User: I want to understand which surface this binder covers and what a better version of it would look like. These are the two chains at the start.
Target, CENP-V/GFA domain-containing protein from Bacteria: MTNPSHEGGCLCGAIRYRAEADAVARTHCHCRSCRLAAGAPSLAWAVFPSAAFRFTRGEPTRYASSPGVTRTFCGRCGSTLTWQDDGEARTIDIASATLDAADAFAPTREIWVAEKLAWDALDPALPHYPGSSRDTQALNR
Starting binder, a nanobody: QVQLVESGGGLVQAEGSLRLSCLVSGDVISYNSLGWYRQAPGKQREFVARINSDGETSYADSVRGRFTISKDNSKKTLYLQMGSLQPEDTAVYYCRLASHSNYWGQGTQVTVSS

This is the structural model for those sequences.
Amino acid sequence: MTNPSHEGGCLCGAIRYRAEADAVARTHCHCRSCRLAAGAPSLAWAVFPSAAFRFTRGEPTRYASSPGVTRTFCGRCGSTLTWQDDGEARTIDIASATLDAADAFAPTREIWVAEKLAWDALDPALPHYPGSSRDTQALNR
Amino acid sequence: QVQLVESGGGLVQAEGSLRLSCLVSGDVISYNSLGWYRQAPGKQREFVARINSDGETSYADSVRGRFTISKDNSKKTLYLQMGSLQPEDTAVYYCRLASHSNYWGQGTQVTVSS
């Protein structure tokens, strides 16, 4: 009928975004960098085509966490919002818990499990990856 | 745990060639963007070359046509073939894995004498 349209934003409402496509991957990341960025034991991501993603309200704070890699967050309330690597620039990762309909974006895989906190749990029904890359099958349309 | 270990640096004469290797422990080389960066004395670390999970490559303008990035997934090794080396290429070269968990190697020194 119409293109999918998904909206979300930060806790305080200062930053809003829209993704006008289906997510091409959904991951649950246990790496140390995601844990520190979120202040949480893990961080769930929904991956979208970059061409379908726009910030619609406010400007997030940008952090170059390493060369070519940008994380965004709300500078007022701290919510983690996006992650993107210039080398894989066709997609952008959205912190899936910030989507308005977050329950629709359940992870399909556990990634960076080699860096998981020992007391945190994994979903045994999902595939587990010691590290991670983008799911190239999803990007091949 | 993922580790990146560079080797192959050394002293080489101008116009010479050198091949750097980066052994990538863990099962991550097939799924992640990998690259080479370098840092000359007194300068910021700069991009040299990148190969992504689809095998697509990108190069800094200063090295295009002289350097070639490649990888061998079965040997878990990233390579940088450096040709037509000049003194300006003198730097510590770092292997890097780009992902949510960003990793750097310890670096290998390349010195190009005139």
């Amino acid at each position: 009928m119409t293109n999918p349209s998904h909206e979300g934003g930060c806790l305080c409402g200062a930053i809003r975004y829209r993704a006008e496509a289906d997510a091409v991957a959904r991951t649950h990341c246990h790496c140390r960098s995601c844990r520190l960025a979120a202040g949480a034991p893990s961080l769930a991501w929904a991956v979208f085509p970059s061409a379908a993603f726009r910030f619609t309200r406010g400007e997030p704070t940008r952090y170059a966490s390493s060369p070519g890699v940008t994380r965004t967050f709300c500078g007022r309330c701290g919510s983690t919002l996006t992650w993107q690597d210039d080398g894989e620039a066709r997609t952008i990762d959205i912190a899936s818990a910030t989507l308005d309909a977050a329950d629709a974006f359940a992870p399909t895989r556990e990634i960076w499990v080699a860096e998981k906190l020992a007391w945190d749990a994994l979903d045994p029904a999902l595939p587990h990856y010691p590290g991670s890359s983008r799911d190239t099958q999803a990007l091949n349309r | 745990q993922v580790q990146l270990v560079e080797s192959g640096g050394g002293l080489v004469q101008a116009e010479g060639s050198l091949r750097l290797s980066c052994l990538v422990s863990g099962d991550v080389i097939s799924y992640n963007s990998l690259g080479w960066y370098r840092q000359a004395p007194g300068k910021q670390r700069e991009f040299v070359a990148r190969i992504n999970s689809d095998g697509e490559t990108s190069y800094a303008d200063s090295v295009r046509g002289r350097f070639t990035i490649s990888k061998d997934n079965s040997k878990k090794t990233l390579y940088l073939q450096m040709g037509s080396l000049q003194p300006e290429d003198t730097a510590v070269y770092y292997c890097r894995l780009a992902s949510h968990s960003n990793y750097w190697g310890q670096g290998t020194q390349v010195t190009v004498s005139s």

Reply: Numbering here simply runs along each chain as shown, not by an antibody scheme. The binder covers a patch with three parts. At its centre, the target's Cys29, Cys34, Trp45 and Trp83 surround the binder's His100, which also hydrogen-bonds to the target's Asp93. On one side is a charged loop, Gly87 to Arg90, met by CDR2: Asn52, Ser53 and Glu56, the last in a salt bridge with Arg90. On the other side, the target's Trp112 and Glu115 meet Ser99, Ser101 and Tyr103 of CDR3. The binder's Arg96 and Asn102 reach the target's Ser66, and Arg96 also holds Pro67. Both the structures and the effects described here come from computation on modelled interfaces; none was measured in an experiment.

User: Take the variant with I29L and S30R, both in CDR1. What do those residues do, and what happens?

Reply: Neither Ile29 nor Ser30 has a steady contact with the target. The predicted effect of the pair is negative, so the starting design remains the best design so far. The model doesn't place the variant reliably, so its contacts can't explain the drop.

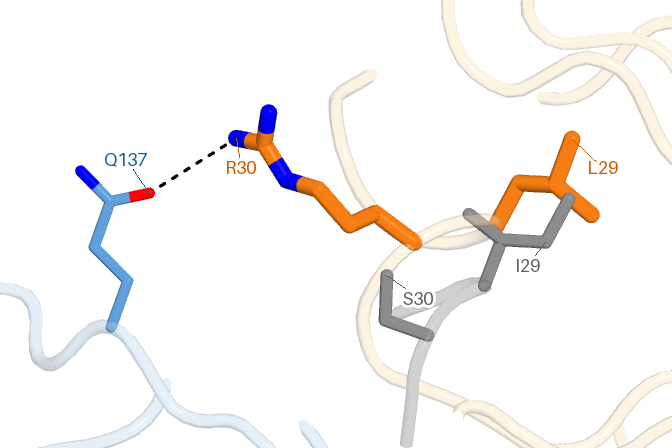
I29L and S30R in CDR1, with the old side chains in gray, the new ones in orange and the target's Gln137 in blue. Throughout, dashed lines are the polar contacts of just the one model drawn; only those that persist from model to model count as bonds in the text.

User: What about D54V in CDR2 together with N102Q in CDR3?

Reply: Asp54 sits near the target's Glu88, where two negative charges face each other, and Asn102 rests against Ser66. In silico this variant performs about the same as the best design so far, and it isn't carried forward. Gln102 still rests against Ser66, while Val54 only grazes Arg90. The binder's Ser33 loses its hydrogen bond to Glu88. Relief from the like charges may offset that loss, though this is only an inference.

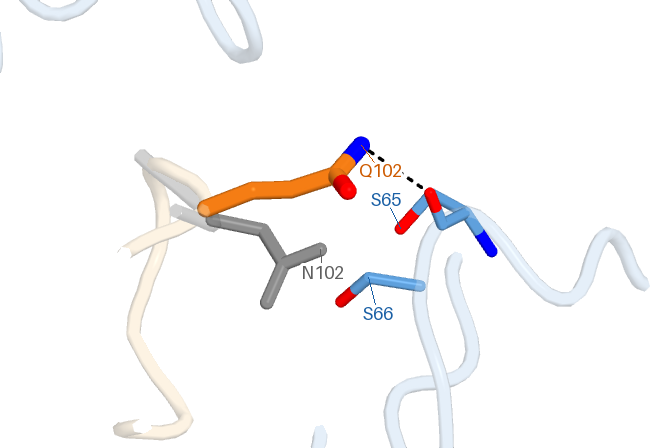
N102Q beside the target's Ser65 and Ser66.

User: Next, L97Y and S101F, both in CDR3?

Reply: Leu97 makes only slight contact with the target's Trp112. Ser101 does more: it touches Cys31 and Trp112 and hydrogen-bonds to Glu115. The variant underperforms the best design so far by a wide margin, and both mutations are dropped. Its binding pose is uncertain, so no new contacts can be read. Phenylalanine is much larger than serine and can't form its side-chain hydrogen bond, which may contribute, but the pair can't be separated.

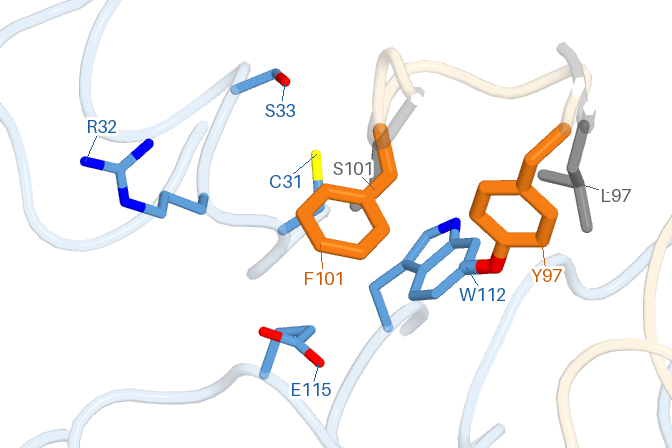
L97Y and S101F near the target's Cys31, Arg32, Ser33, Trp112 and Glu115.

User: And N52V with E56G, in CDR2?

Reply: Asn52 uses its side chain to hydrogen-bond to the backbone of the target's Gly87, and Glu56 forms the salt bridge with Arg90. The predicted effect is negative, and the starting design stays in place. The variant has no dependable pose, but the chemistry suggests a reason: valine's side chain can't hydrogen-bond, and glycine has no side chain to carry a charge.

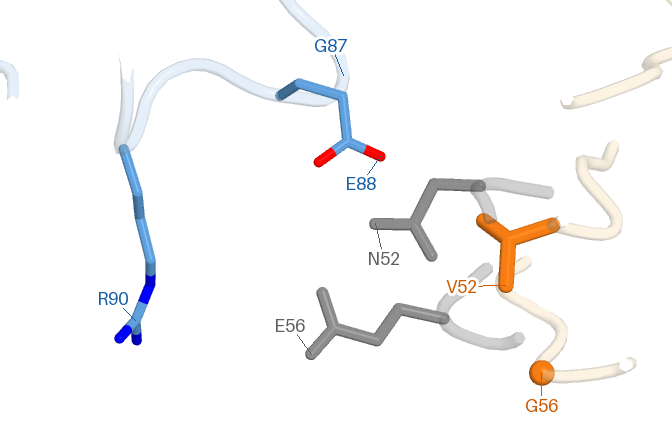
N52V and E56G facing the target's Gly87, Glu88 and Arg90.

User: Now G55D in CDR2 plus Y103H in CDR3?

Reply: Gly55 has no steady contact. Tyr103 lies against the target's Trp112 and hydrogen-bonds to Glu115. This variant outperforms the starting design in silico, so both mutations are kept and it becomes the best design so far. His103 still lies against Trp112, although its bond to Glu115 is absent from this model. Asp55 touches nothing steadily, while the binder's Tyr31 now meets Thr136. A smaller aromatic ring seems to suit Trp112, but the contacts don't show which mutation brings the gain.

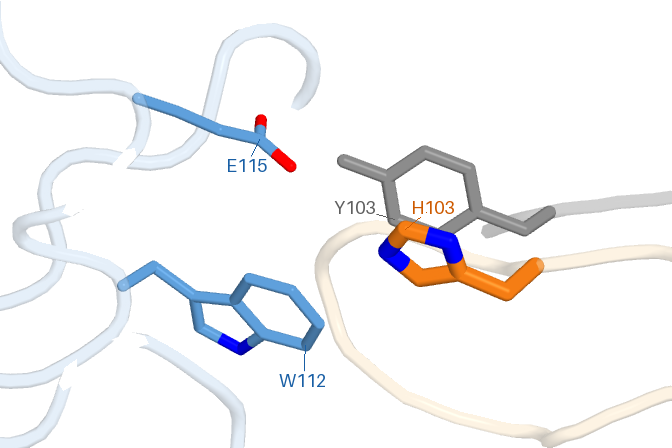
Y103H beside the target's Trp112 and Glu115.

User: On that background, what do G26E in CDR1 and S58T in CDR2 do?

Reply: Neither Gly26 nor Ser58 holds a steady contact. The predicted effect is positive, and both mutations are carried forward in the new best design so far. Glu26 now rests against the target's Pro130, while Thr58 still touches nothing steadily. The added side chain at 26 probably helps by covering more surface, but Thr58 can't be ruled out as a contributor.

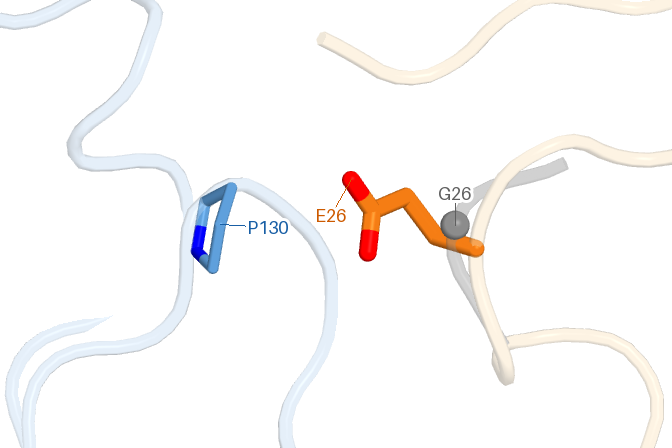
G26E next to the target's Pro130.

User: How about D54E with H100F?

Reply: In the best design so far, Asp54 has a salt bridge with Arg90 while still lying near the like-charged Glu88. His100 sits among Cys29, Cys34, Trp45 and Trp83 and hydrogen-bonds to Asp93. In silico the variant falls far below that design and is set aside. Glu54 keeps the salt bridge. Phe100 keeps its neighbours and adds Cys31 and Ile111, but the bond to Asp93 is gone, as is Ser99's bond to Trp112. Phenylalanine is larger than histidine and its side chain can't hydrogen-bond; either difference could matter.

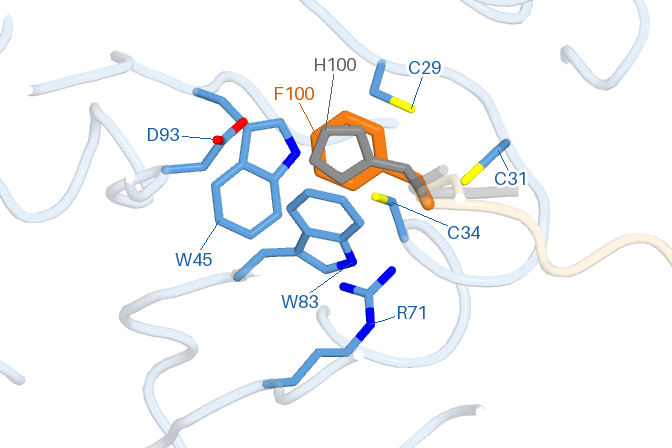
H100F among the target's Cys29, Cys31, Cys34, Trp45, Arg71, Trp83 and Asp93.

User: Then S53Y with D54E, side by side in CDR2?

Reply: Ser53 hydrogen-bonds to the target's Glu88 through both its backbone and its side chain, and Asp54 has the mixed surroundings just described. The predicted effect is strongly negative, so the best design so far is unchanged. No trustworthy pose emerges. Tyrosine is far bulkier than serine and may not fit so close to Glu88, but D54E is present too.

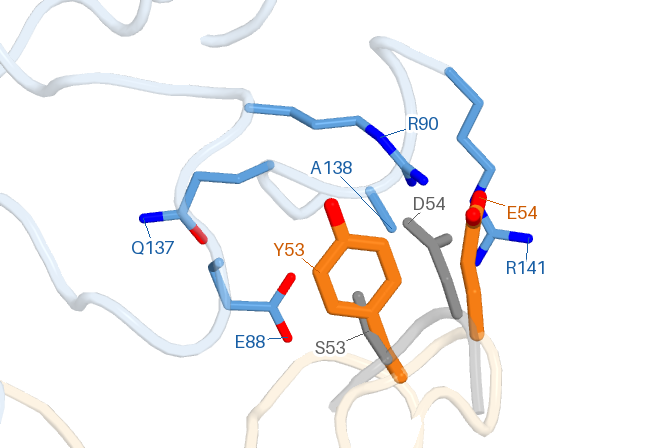
S53Y and D54E, laid onto the earlier design's pose, near the target's Glu88, Arg90, Gln137, Ala138 and Arg141.

User: What about N32R in CDR1 and H100W in CDR3?

Reply: Asn32 hydrogen-bonds to the target's Ser132, and His100 has the central role already described. This variant underperforms by a large margin, and neither mutation is kept. The model isn't sure how it would sit, so there are no contacts to compare. Tryptophan is much larger than histidine, and the central site may lack room for it; the share due to N32R is unknown.

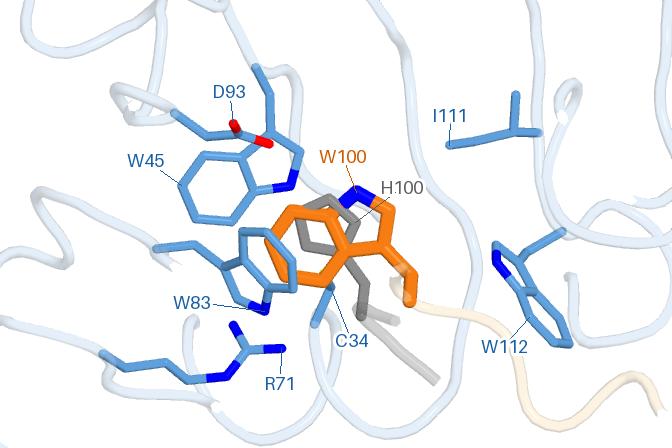
H100W near the target's Cys34, Trp45, Arg71, Trp83, Asp93, Ile111 and Trp112.

User: And two reductions in size, S33A in CDR1 with N102S in CDR3?

Reply: The binder's Ser33 lies against Gly87 and hydrogen-bonds to Glu88 through its backbone, while Asn102 rests against Ser66. The predicted effect is again strongly negative, and the best design so far stands. The whole pose shifts. Ala33 and Ser102 make only faint contacts, and Tyr37 loses Pro67. Asn52 loses its bond to Gly87 and Ser53 its backbone bond to Glu88, despite new contacts from Asn32 and Arg50. Smaller side chains may anchor the binder less firmly here, but the two mutations can't be told apart.

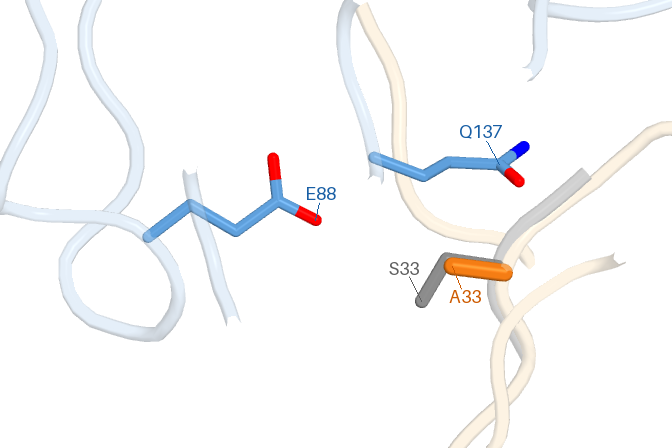
S33A, with the old binder laid onto the new pose, near the target's Glu88 and Gln137.

User: Does S53N with H100F behave any differently?

Reply: The old residues are the same Ser53, bonded to Glu88, and His100, at the centre of the patch. In silico this pair also falls far short of the best design so far and is not adopted. The pose is unreliable, so the contacts explain nothing directly. Both new side chains are larger than the ones they replace, which may be part of the problem.

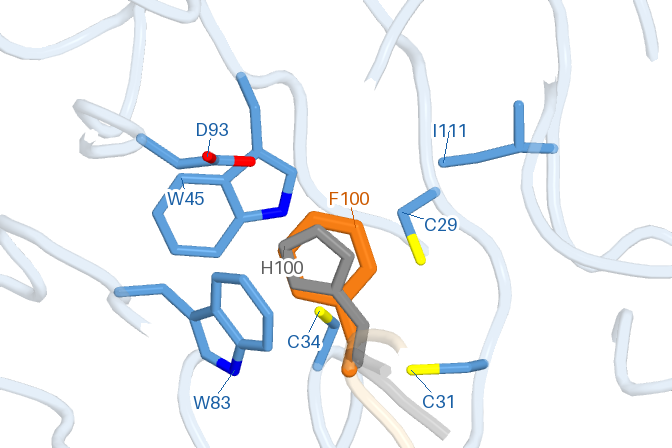
H100F near the target's Cys29, Cys31, Cys34, Trp45, Trp83, Asp93 and Ile111.

User: What about D54N with S101Q?

Reply: Asp54 pairs with Arg90 near Glu88, and Ser101 touches Cys31 and Trp112 and bonds to Glu115. The variant does far worse in the predictions, and the best design so far holds. Yet Gln101 keeps all of those contacts and adds a hydrogen bond to the target's Ser33, while Asn54 just brushes Arg90. The contacts don't account for so large a drop; glutamine's extra size at 101 is one possibility.

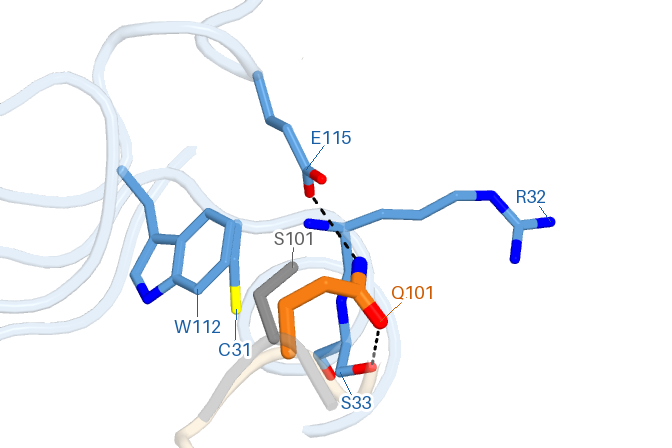
S101Q near the target's Cys31, Arg32, Ser33, Trp112 and Glu115.

User: And D54T with S99A?

Reply: Asp54 is the same residue as before, attracted by Arg90 and repelled by Glu88. Ser99 lies against Trp112 and hydrogen-bonds to it. The predicted effect is positive: this variant becomes the best design so far, with both mutations kept. Thr54 has only light contact with Arg90 and Asn140, and Ala99 still lies against Trp112 without the hydrogen bond. Removing a negative charge near Glu88 may help, and a small nonpolar residue suits the tryptophan, but the gain belongs to the pair.

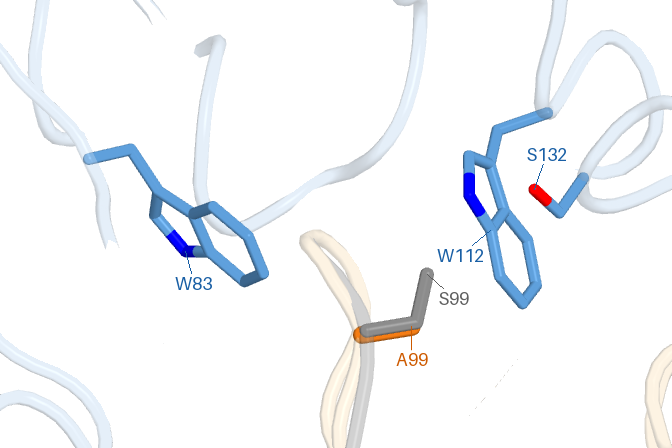
S99A near the target's Trp83, Trp112 and Ser132.

User: From there, what do H100Y and S101M do?

Reply: His100 now also makes a backbone hydrogen bond to Arg71, besides its usual contacts, and Ser101 is unchanged. The variant underperforms by a wide margin and is not carried forward. Tyr100 keeps the bond to Asp93, and Met101 touches more residues, including Arg32 and Ser33 of the target. However, Met101 has no bond to Glu115, His103 loses its own, and Leu97 leaves Trp112. The added bulk may disturb its neighbours.

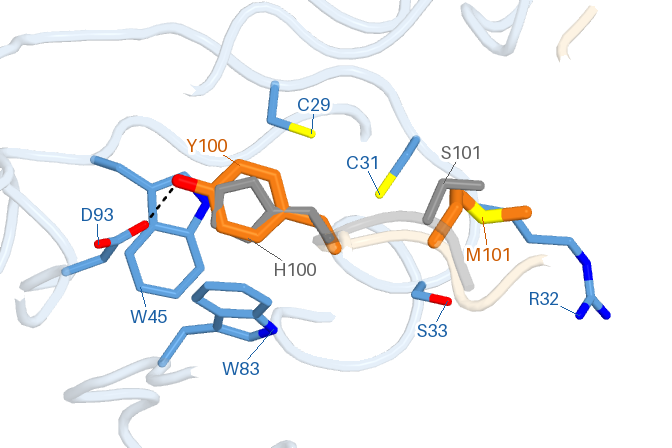
H100Y and S101M near the target's Cys29, Cys31, Arg32, Ser33, Trp45, Trp83 and Asp93.

User: And H100Y with N102L instead?

Reply: His100 has the contacts just listed, and Asn102 rests against Ser66. The predicted effect is strongly negative here as well, and the best design so far stays as it was. Tyr100 keeps both hydrogen bonds, and Leu102 still rests against Ser66. The losses lie elsewhere: Gln1 from Ala114, Val28 from Gly131 and Leu97 from Trp112. Tyrosine's greater size may be to blame, since its local contacts look intact.

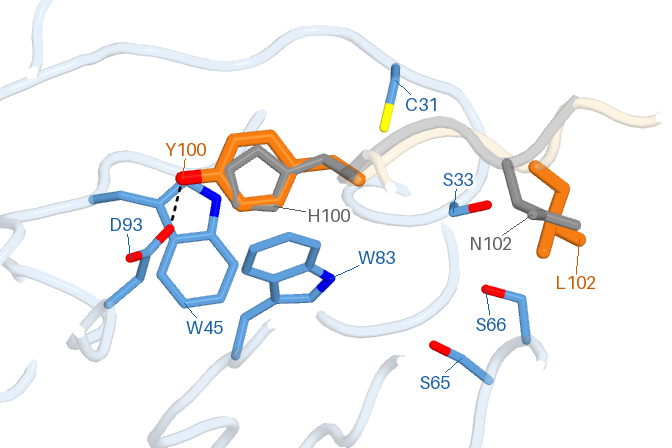
H100Y and N102L near the target's Cys31, Ser33, Trp45, Ser65, Ser66, Trp83 and Asp93.

User: Which design is the best overall, and what does it carry?

Reply: It is the variant that added D54T and S99A to G55D, Y103H, G26E and S58T. It is predicted to be far better than the starting design, with a confidently modelled interface, though whether it binds is unknown.
Best design: QVQLVESGGGLVQAEGSLRLSCLVSEDVISYNSLGWYRQAPGKQREFVARINSTDETTYADSVRGRFTISKDNSKKTLYLQMGSLQPEDTAVYYCRLAAHSNHWGQGTQVTVSS

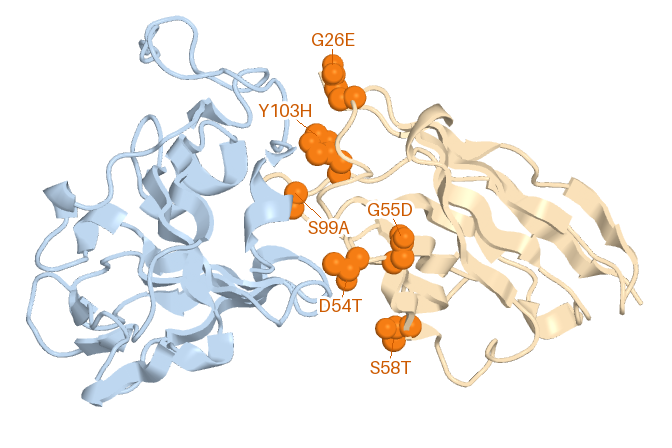
The whole complex, with the target in pale blue, the binder in pale orange and the side chains that differ from the start as orange spheres.

User: So what does this target want from a binder?

Reply: At the centre, the predictions favor histidine at 100, amid Cys29, Cys34, Trp45 and Trp83 and bonded to Asp93. Phenylalanine, tryptophan and tyrosine all go with large drops. Tyrosine even keeps the bond to Asp93, so that bond alone isn't enough. Each came with a second mutation, so the evidence is consistent rather than clean.

Beside it, small residues look best against Trp112: serine at 101, where phenylalanine, glutamine and methionine all accompany large drops, and alanine at 99. Histidine at 103 keeps an aromatic ring there. At 102, asparagine is the safe choice; glutamine came out even, while serine and leucine appear only in variants that fell.

Facing the charged loop, the predictions favor keeping Ser33, Ser53, Asn52 for Gly87 and Glu56 for Arg90. Position 54 is subtler: threonine is in the best design, valine came out even, and glutamate appears only in poor variants. Asparagine does too, so losing the charge is no guarantee. At the edge, Glu26 against Pro130 looks useful.

Arg96, which holds Ser66 and Pro67, was never changed, so its importance is inferred from contacts alone. Above all, avoid bulk at 100 and 101, and don't count contacts as proof: several variants kept or gained them and still fell.